The target is a DUF433 domain-containing protein from a Chloroflexota bacterium.

Target sequence: MVATAVHEHRYVHEVPGVNGGYPVVRGTRTPVRSIVEIFRQLDDFDRTAAYFSHLSPEQVRDALEYYIVHPERVDEDQRLNQAAWRRLTGR

Starting minibinder sequence: MKKKKKKKMTKKEIEKEFNFYAKLFFKLLKDAFKKGKFDEKTLDKLEVVLEQFLIFVAKAKKLQ

Predicted structure:
């Protein structure tokens, strides 16, 4: 049996009907896309983790690592979210 | 090939964005009150606006 602890995402899953089936943090509705975007804005792990006060630092780290392994799913979620935003605002 | 520099938001730009989010949020609430219900489509729109507002707040905090 091969240990893949680096690729185990204990805190991330996809749930039908939650965030359109795109990745969220387990037990929450917080999308991985949101954590990634906040990290892009702050460019600092500790500040990002503090920003999501309802999540532990371990949950935030796992979400960011999930993005490294599964960028396509998270990027698609971001694209769809941005399309919805543009539809609402004309931006 | 240009290097992309971090943009610094001015105080006026931050205020303008807050006003934009406030107007949009209240418009969505007014529309829901006219319908007499918060249907799934309205809740989806509110969710999108709130997430974008949260991202904007993070951007504004970076300027401190």
């Amino acid at each position: 049996m091969v240990a893949t602890a680096v690729h185990e995402h204990r805190y991330v899953h996809e749930v039908p009907g939650v965030n359109g089936g795109y990745p969220v943090v387990r037990g929450t509705r917080t999308p991985v896309r949101s954590i990634v975007e906040i990290f892009r804005q702050l460019d600092d792990f500790d500040r990002t983790a503090a920003y999501f006060s309802h999540l532990s630092p371990e949950q935030v780290r796992d979400a960011l690592e999930y993005y490294i392994v599964h960028p396509e799913r998270v990027d698609e979620d971001q694209r769809l979210n941005q399309a919805a935003w543009r539809r609402l605002t004309g931006r | 090939m240009k290097k992309k520099k971090k943009k610094k938001m001015t105080k006026k730009e931050i205020e303008k964005e807050f006003n934009f989010y406030a107007k949009l949020f209240f418009k969505l609430l007014k529309d829901a009150f006219k319908k007499g219900k918060f249907d799934e489509k309205t809740l989806d729109k509110l969710e999108v606006v709130l997430e974008q507002f949260l991202i904007f707040v993070a951007k504004a905090k970076k300027l401190q």

All structures here are computed, and every statement about binding is a prediction drawn from a modelled interface rather than a measurement.

## Variant 1: K6→R and V57→W

With K6→R and V57→W, the binder is predicted to bind more weakly than the starting design, which remains the template. Binder K6 is a loop residue with no lasting target contact, while V57, on helix 2, only grazes target Y51. The variant cannot be placed reliably. Tryptophan may be too bulky here, but the mutations are not tested apart.

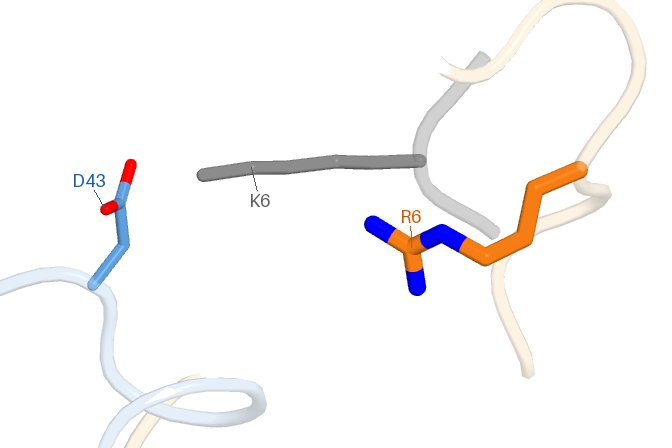
K6→R near target D43, with the variant overlaid on the earlier pose (old side chain gray, new one orange, target residues blue). Dashes in these pictures mark polar contacts in a single prediction; the text goes by what most predictions agree on, which may be fewer bonds.

## Variant 2: K61→D

The single mutation K61→D is predicted to make binding much tighter, and this variant becomes the template. The lysine, late in helix 2, has no steady partner, whereas aspartate forms a salt bridge with target R47 and a hydrogen bond to target Y51. Reversing the charge plausibly turns repulsion near the arginine into attraction. Nearby, binder L54 gains packing against target I38 and F52, and binder V57 settles against Y51.

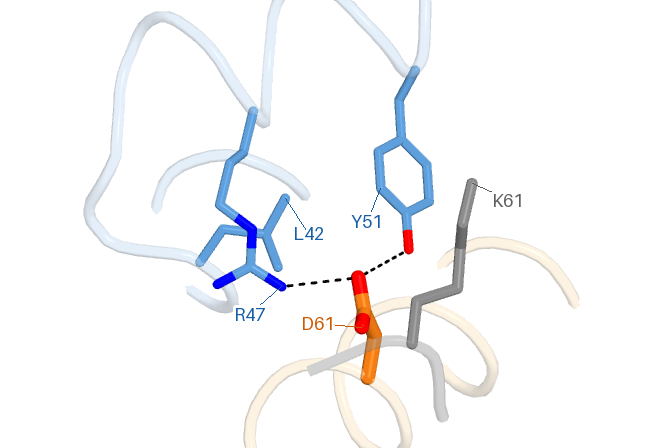
K61→D with target L42, R47 and Y51.

## Variant 3: I55→Y and K59→W

Much weaker binding is predicted for I55→Y with K59→W, and both are discarded. On the template's helix 2, I55 lies against target E37 and Q41, and K59 also rests on Q41. With the aromatic replacements, no dependable binding mode emerges. Large rings may crowd this target helix, although neither can be singled out.

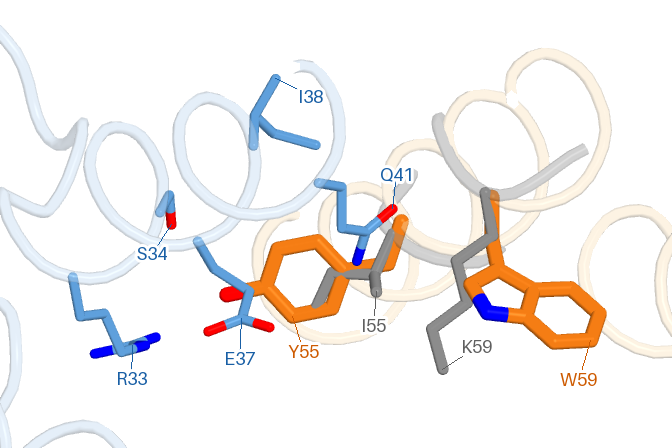
I55→Y and K59→W with target R33, S34, E37, I38 and Q41.

## Variant 4: E51→K and Q52→F

Combining E51→K and Q52→F on helix 2 gives a binder predicted to bind far more weakly, so the template stands. Binder E51 forms a salt bridge with target R33 and a hydrogen bond to S34, while binder Q52 leans on target W85. The variant's position on the target is uncertain. A lysine facing R33 would bring like charges together, a likely cost, though the phenylalanine may also contribute.

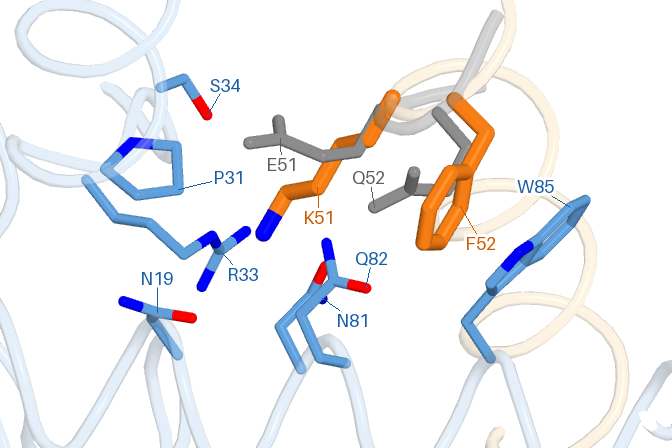
E51→K and Q52→F overlaid on the earlier pose, near target R33, S34, N81 and W85.

## Variant 5: L24→I and E47→Q

The variant carrying L24→I and E47→Q is predicted to bind more weakly and is dropped. On helix 1, residue 24 moves from target W85 to T89. On helix 2, residue 47 trades its salt bridge with target R29 for a hydrogen bond to that residue's backbone and contact with P31. Binder E40 and D44 now pair with R29, but binder L54 loses its packing against target I38, Y51 and F52. That hydrophobic loss may outweigh the new polar contacts.

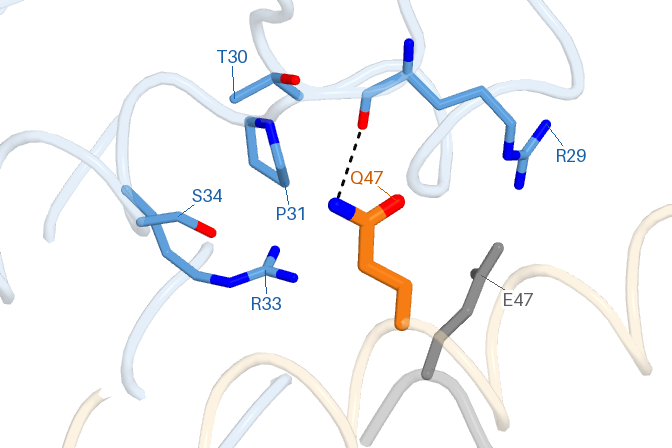
E47→Q with target R29, T30, P31, R33 and S34.

## Variant 6: L54→F

On its own, L54→F weakens predicted binding, and the template keeps leucine. This helix 2 residue nestles among target I38, Y51 and F52, whereas phenylalanine merely brushes I38 and Y51. Both side chains are hydrophobic, so shape is the likelier explanation: a rigid, flat ring seems to fit less well than a branched chain.

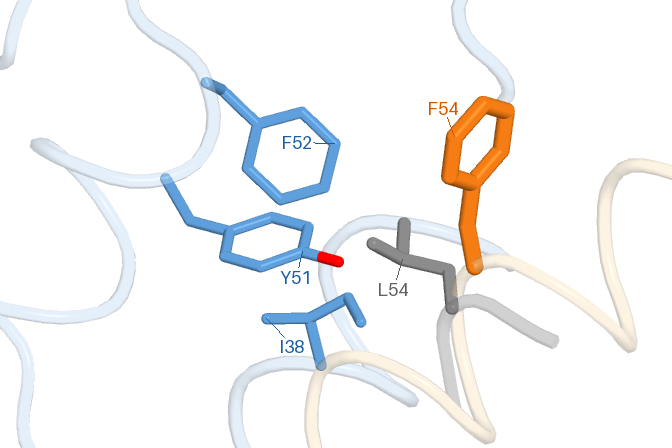
L54→F with target I38, Y51 and F52.

## Variant 7: K37→G and E51→Q

Together, K37→G and E51→Q are predicted to bind more tightly, and both enter the template. Binder residue 37 lies in a loop and has no lasting target contact in either form. At binder position 51, glutamine gives up the salt bridge but hydrogen-bonds to target R33, S34 and Q78. Its amide can both donate and accept hydrogen bonds, which may suit this polar cluster.

Elsewhere, binder E40 replaces E47 as the salt-bridge partner of target R29, D44 bonds to the backbone of target N19, and V48 reaches target N81. Binder D61 loses its salt bridge with target R47. The contacts point to Q51, but an effect of glycine on the loop cannot be excluded.

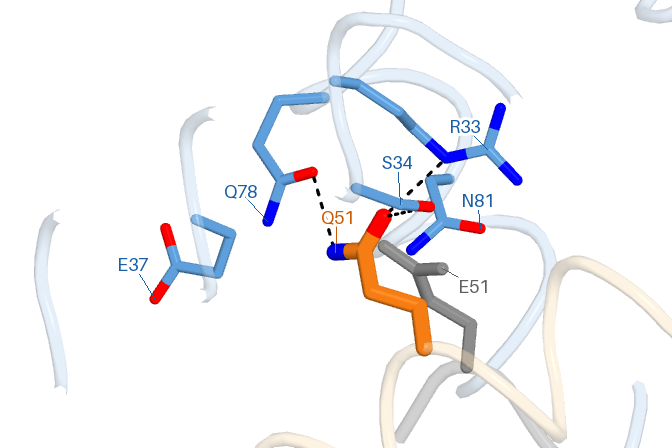
E51→Q with target R33, S34, E37, Q78 and N81.

## Variant 8: Q52→E and D61→S

Predicted binding is essentially unchanged by Q52→E with D61→S, and neither is adopted. Binder E52 stays against target W85 and adds hydrogen bonds to N81 and Q82. Binder S61 loses the aspartate's hydrogen bond to target Y51 and only skims that residue. A gain and a loss may cancel, or both may be minor.

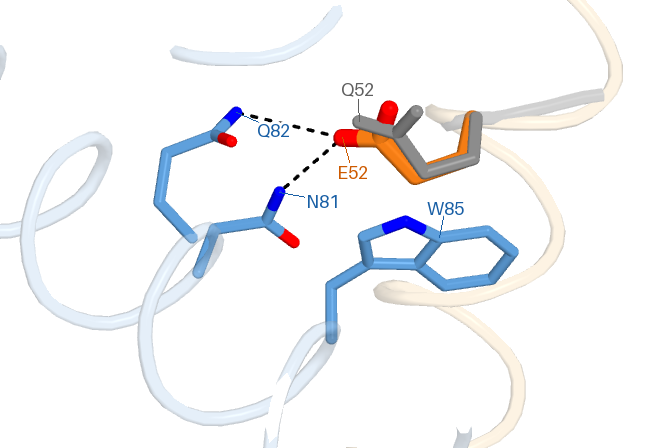
Q52→E with target N81, Q82 and W85.

## Variant 9: F20→L and D61→Y

The pair F20→L and D61→Y is predicted to bind much more weakly, leaving the template as it is. Binder F20, on helix 1, spans target W85, T89 and R91, but the smaller leucine reaches only W85. Binder Y61 loses the hydrogen bond to target Y51 and finds no stable alternative. Either loss could matter, and a new contact between binder E47 and target R29 does not appear to compensate.

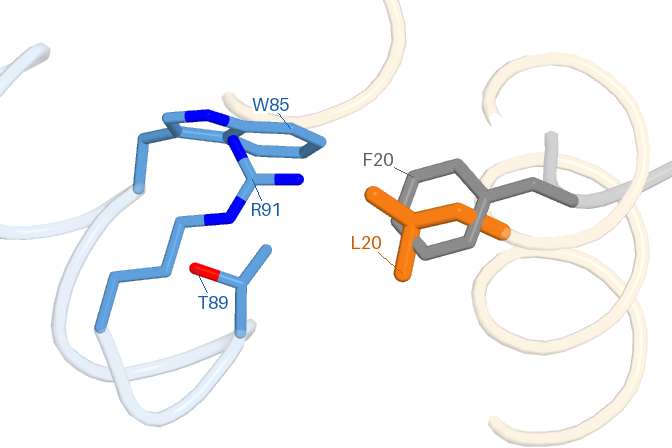
F20→L with target W85, T89 and R91.

## Variant 10: Q51→N and K59→L

Introducing Q51→N and K59→L sharply weakens predicted binding, and neither is retained. In the template, Q51 bonds to target R33, S34 and Q78, while K59 hardly meets target Q41. The variant yields no trustworthy model of the complex. Asparagine keeps the amide but is one carbon shorter, so it may fall short of these partners, though the leucine's part is unknown.

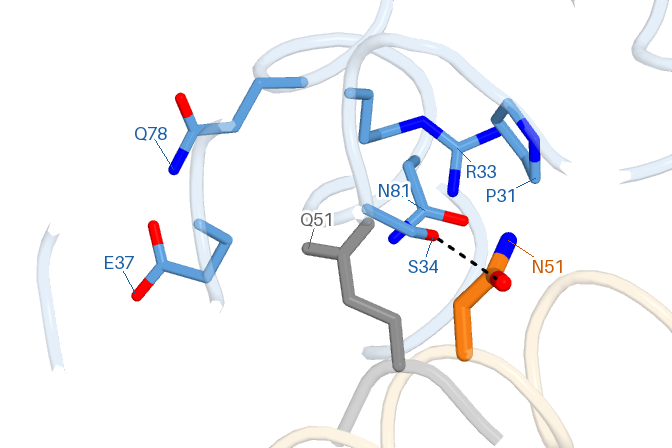
Q51→N with target P31, R33, S34, E37, Q78 and N81.

## Variant 11: K2→T

With K2→T, the binder is predicted to bind about as tightly as the template, which is kept. Neither side chain makes a persistent target contact from this N-terminal loop, consistent with a position outside the interface.

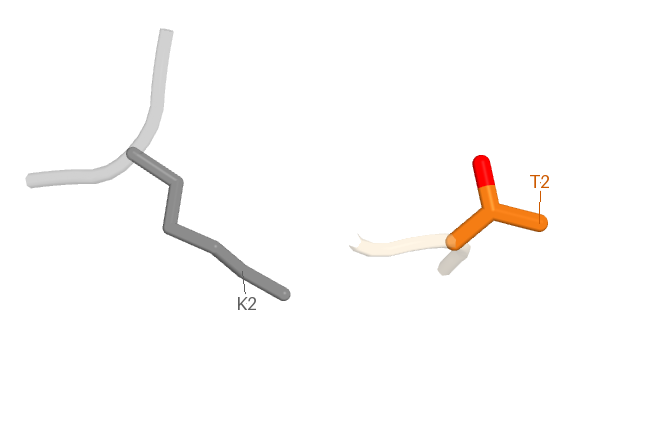
K2→T, with the old binder overlaid on the new pose and no target residue close enough to draw.

## Variant 12: E40→L and D44→N

Weaker binding is predicted for E40→L with D44→N, so both acidic residues stay on helix 2. Each forms a salt bridge with target R29; E40 also makes a backbone hydrogen bond with it, and D44 bonds to the backbone of target N19. Neither neutral replacement holds a steady contact. Binder E47 resumes pairing with R29, but binder F20, V48 and Q51 lose target T89, N81 and Q78, respectively. The acidic pair may therefore help position the wider interface.

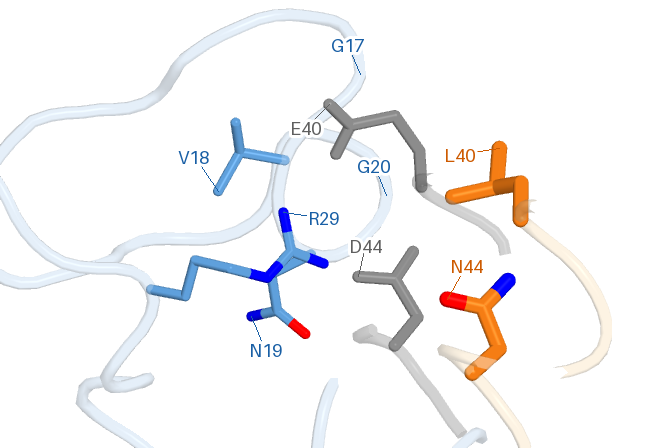
E40→L and D44→N with target G17, V18, N19, G20 and R29.

## Variant 13: Q51→E and D61→E

With Q51→E and D61→E, the binder is predicted to bind far more weakly, and the template is unchanged. Binder E51 regains the salt bridge with target R33 and still bonds to S34, but loses Q78. The links from binder E40, D44 and V48 gained in variant 7 also disappear, suggesting that they depend on Q51. Binder E61 loses the hydrogen bond to target Y51 and only grazes R47. Charge alone thus seems insufficient, although the cost cannot be divided between the mutations.

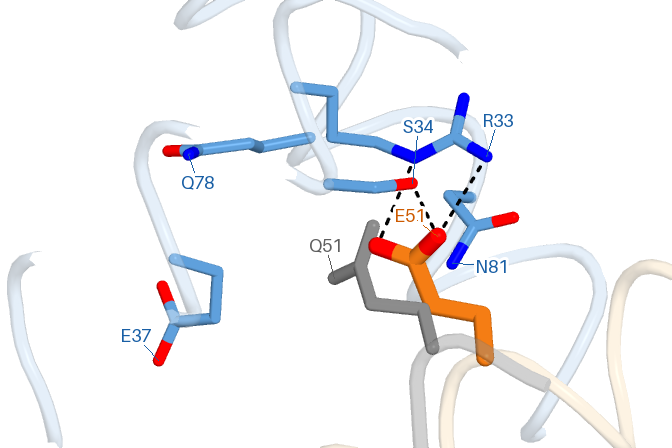
Q51→E with target R33, S34, E37, Q78 and N81.

## Variant 14: L24→Q and A58→V

The combination of L24→Q and A58→V is predicted to bind more tightly and becomes the template. On helix 2, valine keeps the alanine's contacts with target Q41, L42 and Y51 and also reaches I38, while binder I55 withdraws from Q41. Binder residue 24 shifts from target W85 to T89, as it does in the weaker variant 5. Better filling of the hydrophobic patch by valine is therefore the more plausible source of the gain, though it is not tested alone.

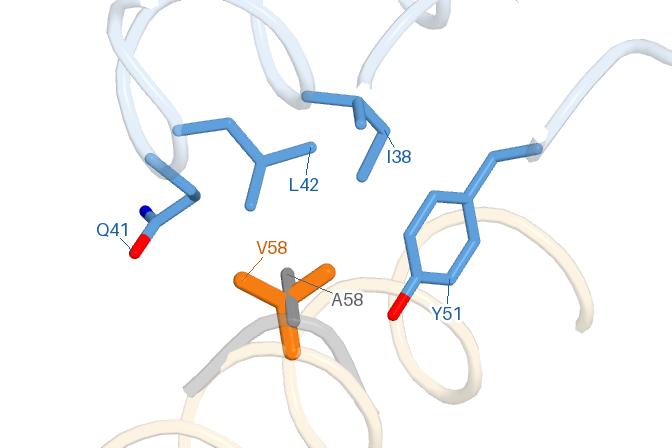
A58→V with target I38, Q41, L42 and Y51.

## Variant 15: Y21→V and I55→Y

For Y21→V with I55→Y, predicted binding is much weaker, and neither mutation is carried forward. Binder V21, on helix 1, still touches target W85 but offers less surface than tyrosine. Binder residue 55 moves from target E37 to Q41. Binder Q24 gains contact with W85 as V49 loses it, and E40 loses its backbone hydrogen bond with target R29. Tyrosine at 55 also appears in the much weaker variant 3, which makes it suspect, but it is never isolated.

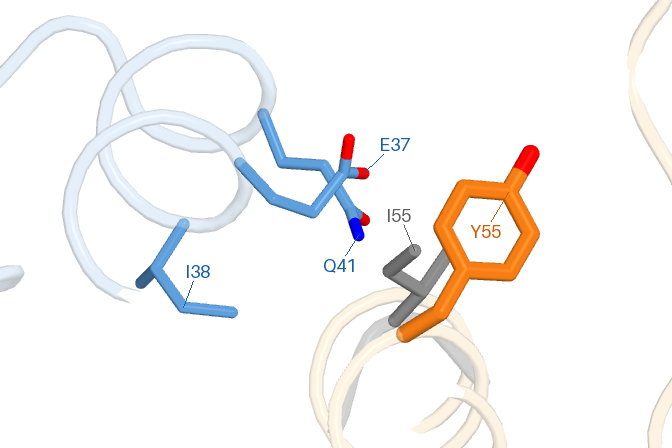
I55→Y with target E37, I38 and Q41.

## Variant 16: K2→T and L54→F

Pairing K2→T with L54→F is predicted to weaken binding greatly, so the template is retained. Binder residue 2 again stays clear of the target, while F54 keeps contact with target I38 but loses F52. Because K2→T alone changes little and L54→F alone weakens predicted binding, phenylalanine is the probable cause.

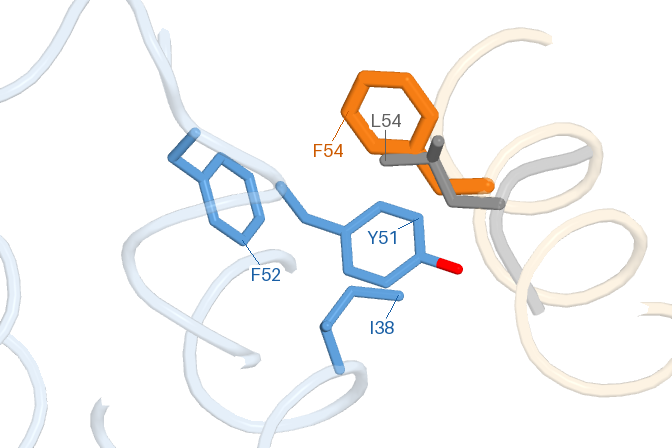
L54→F with target I38, Y51 and F52.

## What the predictions favor

The best design is variant 14, carrying L24→Q, K37→G, E51→Q, A58→V and K61→D. Its interface is modelled with confidence, and it is predicted to bind much more tightly than the starting design.

Final sequence: MKKKKKKKMTKKEIEKEFNFYAKQFFKLLKDAFKKGGFDEKTLDKLEVVLQQFLIFVVKADKLQ

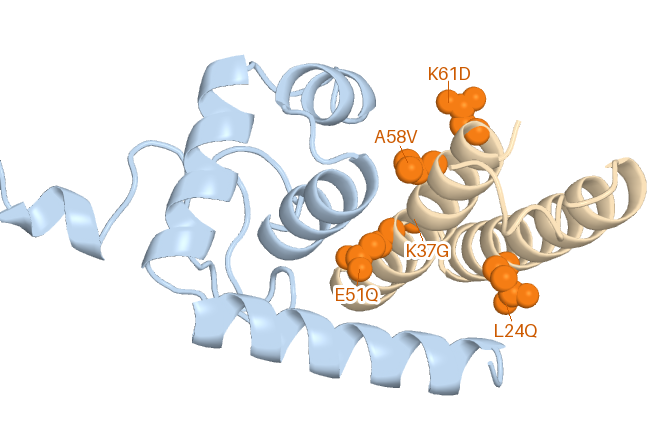
The final complex, with the target pale blue, the binder pale orange and side chains that differ from the start as orange spheres.

The predictions favor a binder whose helix 2 carries most of the interface. The target's hydrophobic patch of I38, L42, Y51 and F52 appears to suit branched aliphatic side chains, with leucine at binder position 54 and valine at 57 and 58. Around target W85, the favored design keeps aromatic F20 and Y21 on helix 1, supported by V48, V49 and Q52 on helix 2.

Among polar positions, the predictions favor acidic residues at binder 40 and 44 facing target R29, and glutamine at 51 reaching target R33, S34 and Q78. Aspartate in place of lysine at binder 61, near target R47 and Y51, gives the clearest gain from a single mutation, although its salt bridge does not persist.

The best-supported substitution to avoid is phenylalanine at binder 54. On the less certain evidence of paired mutations, the predictions also disfavor large aromatic residues at 55, 57, 59 and 61, smaller side chains at 20 and 21, a charged or shortened residue at 51, and removal of the acidic pair facing target R29.